Designing a minibinder against a DUF433 domain-containing protein

The target is a DUF433 domain-containing protein from Alphaproteobacteria. Its site combines an exposed strand near the C-terminus, a helical patch rich in nonpolar side chains, and neighbouring loops.

Target sequence: MGVAADMLKPTEAAVVARVALRDVNRVIDERILPEGFFSLDDGRRVAAAACTLIAFYFDSARRLTSEERLFAIREVGARLSRSRAHAFSSVLDEDWTVRDEFLTIDFAPFVRRTKERMDRLAAARDLITSDPEILGGAPIVRGTRIPAYDVAACVAAALPTKRILEAYPTLDADKVELAALYAEANPVRGRPRSSDPLPAGAVLVAERKTPRRGKGG

Starting binder sequence: MSSRELLREAERLLERFGYEAQIYETEDGFILVGARPERGRRVRLFFARANGERQLRVLEALFERLERAAQ

Backbone model:
């Protein structure tokens, strides 16, 4: 499963930049991202490199003015656009310092974090697979029949990793983390995961309903 | 444990924690789709026949955490 190397869904960008989805949408809506870093042609898309700018914008909000933040984003954005480094592996060797008189802003930590997060997203995509013959094509952990979203639900509920691994002994802590990352990057259309379609051939075998409570008879 | 025993234990957990739910059998195991009335919280889990007892223990822990979060 591949994703276009330079463009992410907003949910993927949120995972990479470690911000809320609304924050990704905000930087697009308010023109905080330079126009070369997003596309609206077929749904919103965000350049992977823009995640560096997004992370900086929100991390710097308590320390820098809006004008200083936008200046730095424009300067780093211009450098990212001119860079011959099409993969983040070579981007870390470049100078990511922005200077304006006495102010020096070092973007290198944000570039490094973005690279690390992109690598983790890629690892999650490699780990999670779909086979139409397994659970109706639901995303599973490769080499198992374990649904990625079930593992992710346990993580979202804050179950300790040890408890999760007791139920899924073929996994390890890294795979649990990657399944959760995958689910955050690929949420089911803004609905709770419990509303996903059922696999073909699923048969209702038990149902429990609580009768309506008659409070006032 | 057998598939019937697994279903009965899952139903006992649902009753204990007050969940409304449907359990569906698939070729690979069971899918539980549930919700707490009046809380709006929904849960969906797959559990395999071979790992059923372990997965029931995790299901119980998950419901306990979700109950606390709903308070």
């Amino acid at each position: 499963m591949g994703v276009a190397a330079d463009m992410l869904k907003p949910t993927e960008a949120a995972v990479v930049a470690r911000v809320a989805l609304r924050d990704v949408n905000r930087v697009i809506d308010e023109r905080i991202l330079p126009e070369g870093f997003f596309s609206l042609d077929d749904g919103r898309r965000v350049a992977a490199a823009a995640c560096t700018l997004i992370a900086f914008y929100f991390d710097s909000a308590r320390r820098l003015t809006s004008e200083e933040r936008l200046f730095a984003i424009r300067e780093v954005g211009a450098r990212l656009s001119r860079s011959r480094a099409h993969a983040f592996s070579s981007v870390l060797d470049e100078d990511w310092t922005v200077r304006d008189e006495f102010l020096t802003i070092d973007f290198a930590p944000f570039v490094r974090r973005t690279k690390e997060r992109m690598d983790r997203l890629a690892a999650a995509r490699d780990l999670i697979t779909s086979d139409p013959e397994i659970l109706g094509g639901a995303p599973i952990v490769r080499g198992t029949r374990i649904p990625a979203y079930d593992v992710a639900a346990c993580v979202a509920a804050a179950l300790p990793t040890k408890r999760i691994l007791e139920a899924y002994p073929t996994l390890d802590a890294d795979k649990v983390e990657l399944a959760a990352l995958y689910a955050e990057a690929n949420p089911v259309r803004g609905r709770p995961r419990s509303s996903d379609p059922l696999p073909a051939g699923a048969v209702l075998v038990a149902e429990r309903k609580t009768p309506r409570r008659g409070k006032g008879g | 444990m057998s598939s019937r025993e697994l279903l009965r234990e899952a139903e006992r957990l649902l009753e204990r924690f007050g969940y409304e739910a449907q359990i569906y059998e698939t070729e690979d195991g069971f899918i539980l789709v549930g919700a707490r009335p009046e809380r709006g919280r929904r849960v969906r889990l797959f559990f395999a026949r071979a790992n059923g007892e372990r997965q029931l223990r995790v299901l119980e822990a998950l419901f306990e955490r979700l109950e606390r979060a709903a308070q």

The binder has 71 residues, so every residue numbered above that belongs to the target. Its first strand pairs with target Val203 to Arg208, flanked by its first helix, while its second helix lies against target Leu159 and Ala167. All structures and effects described here are computed predictions rather than measurements. Each step mutates the baseline, meaning the best design so far.

Step 1, p.Leu62Trp, is predicted to impair binding. In the second helix, binder Leu62 rests against target Leu159. The indole may be too bulky for this space, but the variant has no reliable bound arrangement in which to check. Leucine stays.

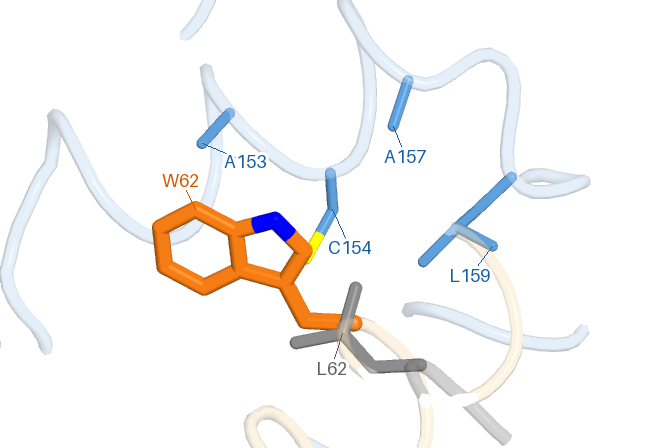
The p.Leu62Trp site with target Ala153, Cys154, Ala157 and Leu159, showing the old side chain in gray, the new one in orange and target residues in blue. Each close-up shows one of several predicted models, with close polar atoms joined by dashes; the text counts only contacts that most of the models share.

Step 2 combines p.Glu15His, p.Tyr24Phe and p.Arg44Lys, and the prediction is impaired binding. In the baseline, Glu15 touches target Arg208, Tyr24 covers Leu198, Val203 and Leu204, and Arg44 hydrogen-bonds to the backbone of Asp196 and Pro197. Lysine keeps arginine's charge but may not reproduce its bonding geometry. The new contacts are uncertain, no single mutation can be blamed, and all are dropped.

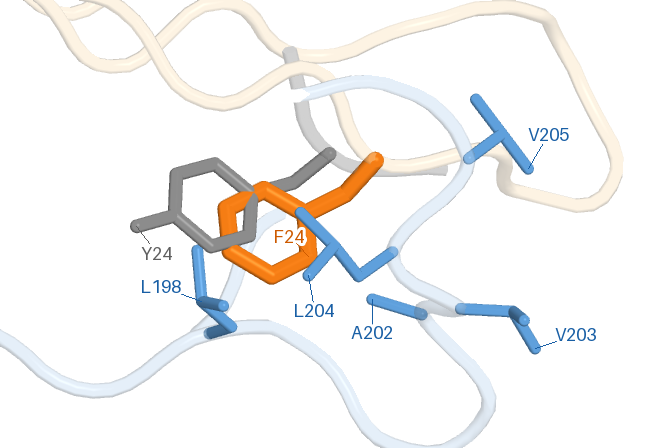
The p.Tyr24Phe site beside target Leu198, Val203 and Leu204.

In step 3, p.Leu45Asn and p.Val58Asp are predicted to impair binding. Leu45 in the third strand meets target Asp150, and Val58 in the second helix meets Ala167. The variant cannot be placed with confidence, though burying an aspartate against a nonpolar patch would plausibly be costly. The baseline stands.

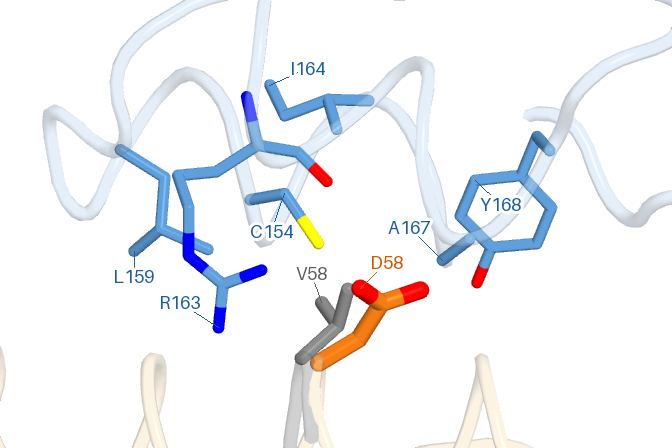
The p.Val58Asp variant laid onto the baseline's pose, near target Leu159, Ile164 and Ala167.

Step 4 pairs p.Tyr19Glu with p.Arg65Trp, which is predicted to impair binding. Loop residue Tyr19 bonds through its backbone to target Arg208. Arg65 lies along target Leu159 and donates a hydrogen bond to the backbone of Ala158, a reach that rigid tryptophan may lack. How the variant would sit is unresolved, and neither mutation is kept.

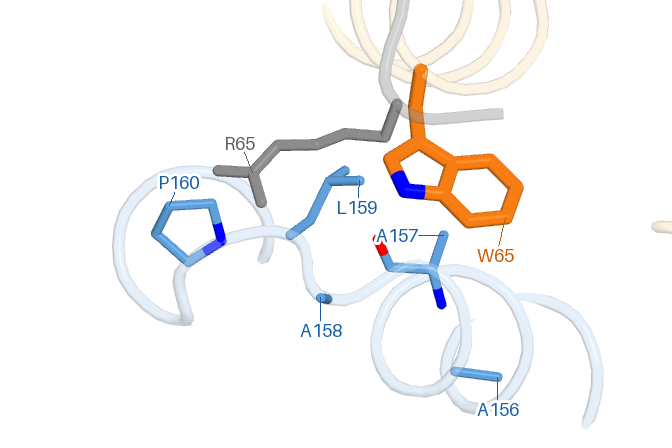
The p.Arg65Trp variant overlaid on the baseline's pose, with target Ala156 to Pro160.

With p.Arg44Leu and p.Leu45Ile, step 5 is predicted to impair binding. These third-strand neighbours originally contact target Asp196 and Pro197, and Asp150, respectively. Leucine cannot supply arginine's side-chain hydrogen bonds, and isoleucine branches closer to the backbone. Either could matter, but no dependable complex emerges. The starting design remains the baseline.

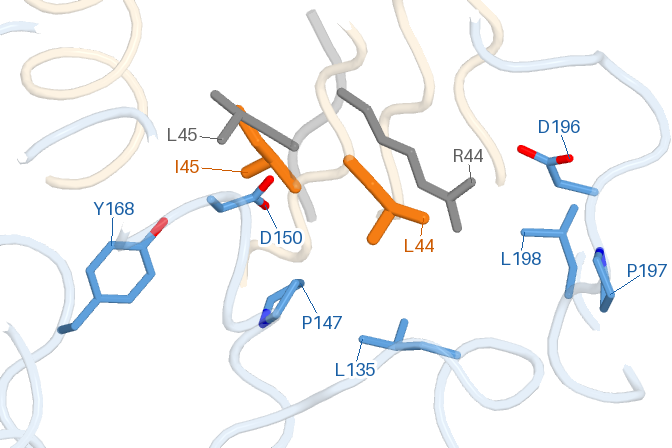
The p.Arg44Leu and p.Leu45Ile sites with target residues including Asp150, Asp196 and Pro197.

Step 6, p.Glu15Arg, is predicted to improve binding greatly. This first-helix position lies against target Arg208 before and after, now bringing two positive charges together, so simple charge matching does not explain the result. Arginines can stack their flat guanidinium groups, which may help. So may new contacts elsewhere: binder Glu20 gains a hydrogen bond to Thr210, Thr26 meets Pro199, and Val33 meets Ser194. Arg15 enters the baseline.

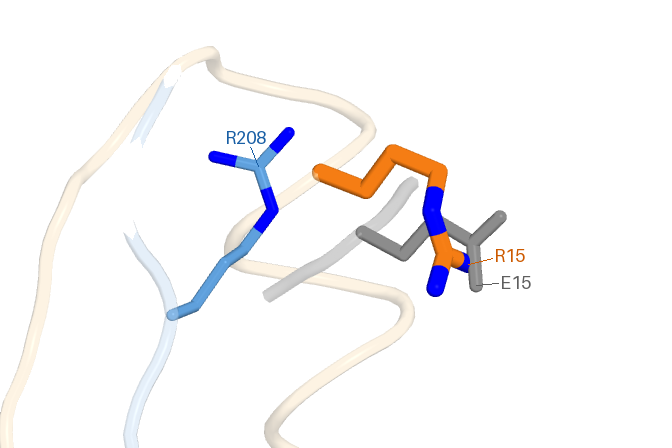
The p.Glu15Arg site next to target Arg208.

Step 7 introduces p.Asn51Asp and is predicted to impair binding. Neither version of this loop residue holds a steady target contact. However, binder Gln55 loses its hydrogen bond to the backbone of Ala167, and Thr26 leaves Pro199, suggesting that the added charge acts indirectly. Asn51 is retained.

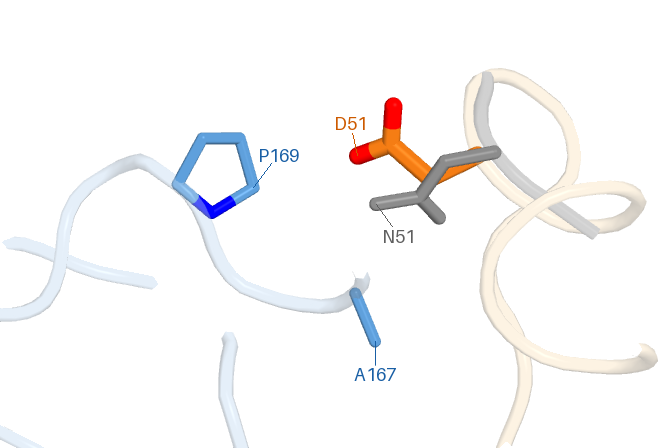
The p.Asn51Asp site with target Ala167 and Pro169.

For step 8, p.Gly18Lys with p.Arg54Glu, binding is predicted to be severely impaired. Gly18 only grazes target Arg208 and Thr210, while Arg54 rests on Ala167 and Pro169. The binder's loop may need glycine's flexibility, or glutamate may be repelled by nearby target Glu166. Without a trustworthy structure for the variant, both remain guesses. The pair is discarded.

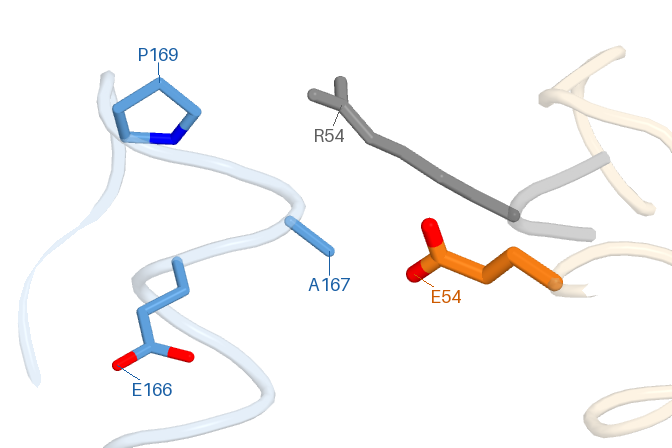
The p.Arg54Glu site near target Glu166, Ala167 and Pro169.

Step 9 makes p.Ala21His and p.Arg65Asn, together predicted to impair binding. His21 preserves alanine's backbone pairing with target Arg208 and adds contact with Glu207. Position 65 exchanges packing against Ala157 for a hydrogen bond to its backbone. Losses elsewhere may outweigh these additions, notably the bond from binder Tyr19 to Arg208 and the contact of Thr26 with Pro199. The baseline is unchanged.

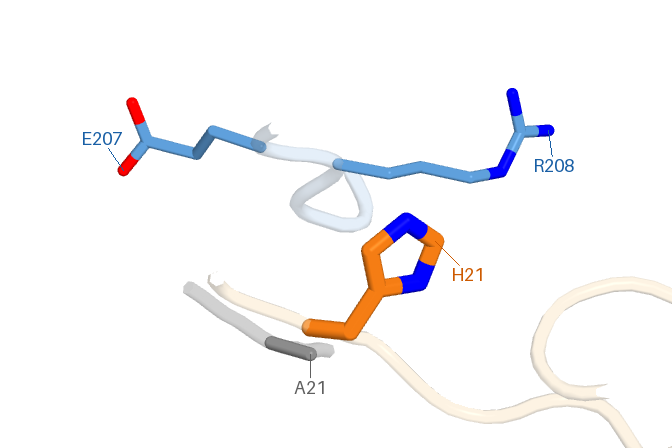
The p.Ala21His site alongside target Glu207 and Arg208.

In step 10, p.Val58Leu and p.Ala69Arg are predicted to improve binding. Where Val58 reaches only target Ala167, Leu58 also reaches Cys154, Leu159, Arg163, Ile164 and Tyr168, apparently filling a largely hydrophobic pocket. Further along the helix, Ala69 has no steady partner, whereas Arg69 touches target Ala157 and hydrogen-bonds to the backbone of Ala156. Either could contribute, and both are carried forward.

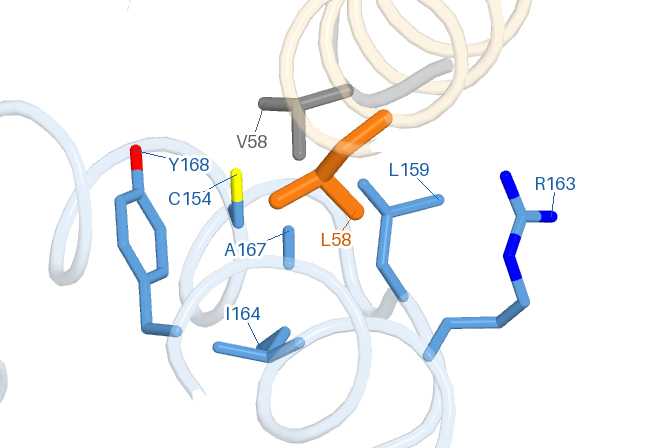
The p.Val58Leu site among target Cys154, Leu159, Arg163, Ile164, Ala167 and Tyr168.

Step 11 brings p.Glu11Met and p.Val33Glu, with a predicted improvement in binding. Met11 keeps the first helix's contact with target Ala206 and extends to Arg208, plausibly suiting the nonpolar parts of both. In the second strand, Glu33 gives up valine's contact with target Ser194 and merely brushes Arg193 and Leu198. Their contributions cannot be separated, and both join the baseline.

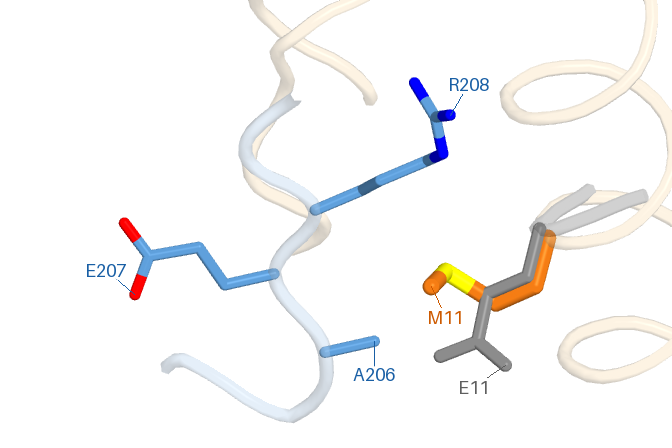
The p.Glu11Met site beside target Ala206, Glu207 and Arg208.

Step 12 combines p.Tyr24Trp, p.Leu58Met and p.Leu62Arg, and is predicted to impair binding sharply. In the baseline, Tyr24 covers target Leu198, Val203 and Leu204, Leu58 occupies the helical pocket, and Leu62 sits on Ala153 and Cys154. Changing size, shape and charge at once probably disrupts this nonpolar packing, although the new contacts cannot be established. None is adopted.

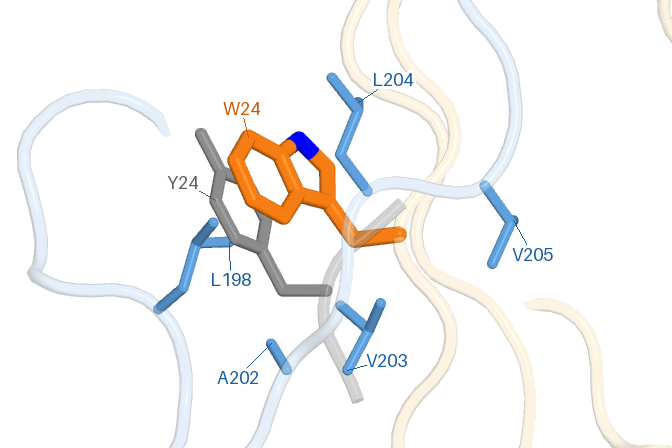
The p.Tyr24Trp site with target Leu198 and Ala202 to Val205.

Step 13, p.Arg69Val, leaves predicted binding essentially unchanged. Valine loses arginine's contacts with target Ala156 and Ala157 and makes no steady ones of its own. Those contacts therefore seem dispensable, which points indirectly to Leu58 as the more useful mutation in step 10. The baseline keeps Arg69.

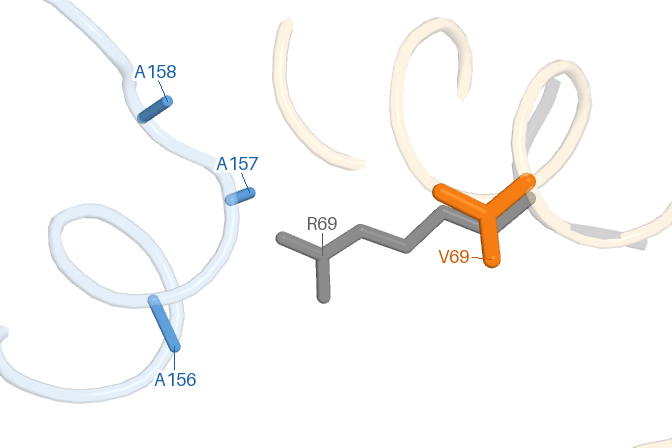
The p.Arg69Val site with target Ala156, Ala157 and Ala158.

Together, p.Gln22Arg, p.Arg54Ala and p.Leu59Phe in step 14 are predicted to improve binding. In the first strand, Arg22 still lies against target Leu204 and Glu207, but replaces glutamine's hydrogen bond to Glu207 with a salt bridge. Ala54 settles against target Ala167, which Arg54 by now only skims. Phe59 lightly touches Asp150 and Tyr168, where leucine has no steady contact. Binder Arg44 meanwhile loses its packing on Asp196 and its bond to Pro197. The salt bridge is an appealing explanation but is not tested alone. All three mutations are kept.

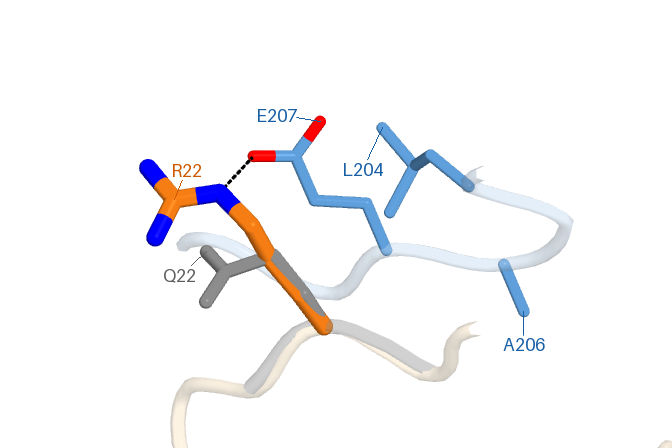
The p.Gln22Arg site beside target Leu204, Ala206 and Glu207.

Step 15, p.Leu7Phe with p.Leu14Lys, is predicted to impair binding greatly. Phe7 adds target Ala206 to leucine's contact with Val205, and Lys14 presses on Ala206 and Glu207, whereas Leu14 scarcely reaches Arg208. Yet binder Tyr19 loses its backbone bond to Arg208, and Glu20 no longer rests on Lys209 and Thr210. The altered first helix may be displacing the end of the target strand. Both mutations are dropped.

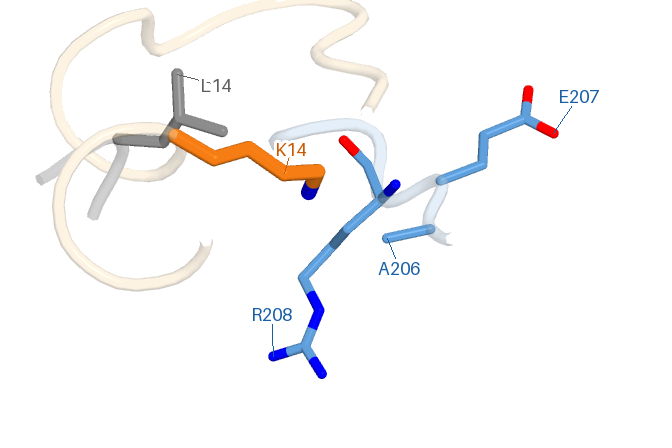
The p.Leu14Lys site near target Ala206, Glu207 and Arg208.

The best design is the baseline from step 14, predicted to bind far better than the start. It carries p.Glu11Met, p.Glu15Arg, p.Gln22Arg, p.Val33Glu, p.Arg54Ala, p.Val58Leu, p.Leu59Phe and p.Ala69Arg.

Final binder sequence: MSSRELLREAMRLLRRFGYEARIYETEDGFILEGARPERGRRVRLFFARANGEAQLRLFEALFERLERRAQ

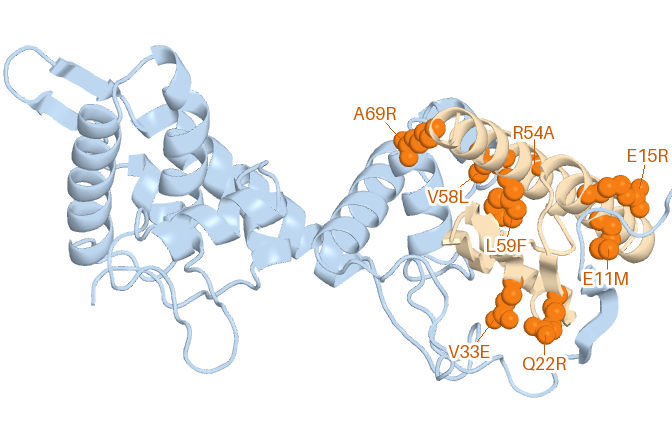
The whole final complex, with the target in pale blue, the binder in pale orange and side chains that differ from the start as orange spheres.

Against this target, the predictions favor backbone pairing of binder positions 21, 23 and 25 with the target strand, extended by the bond from Tyr19 to Arg208. Around that pairing they favor Tyr24 over the nonpolar Leu198, Val203 and Leu204, Arg22 opposite Glu207, and long side chains at Met11 and Arg15 beside Arg208. Only Arg15 shows its benefit in isolation. Binder Asp28 and Phe46 also engage the target around Arg145 and Pro147, though neither is varied.

On the helical patch, the predictions favor medium-sized hydrophobic residues, with leucine at binder positions 58 and 62, while position 69 accepts arginine or valine. They argue against tryptophan at 62 and aspartate at 51. With less certainty, because the mutations come in groups, they also disfavor charge at 58 or 62, replacing Gly18 or Arg65, glutamate at 54, and changes at 7 and 14 that loosen the end of the strand pairing.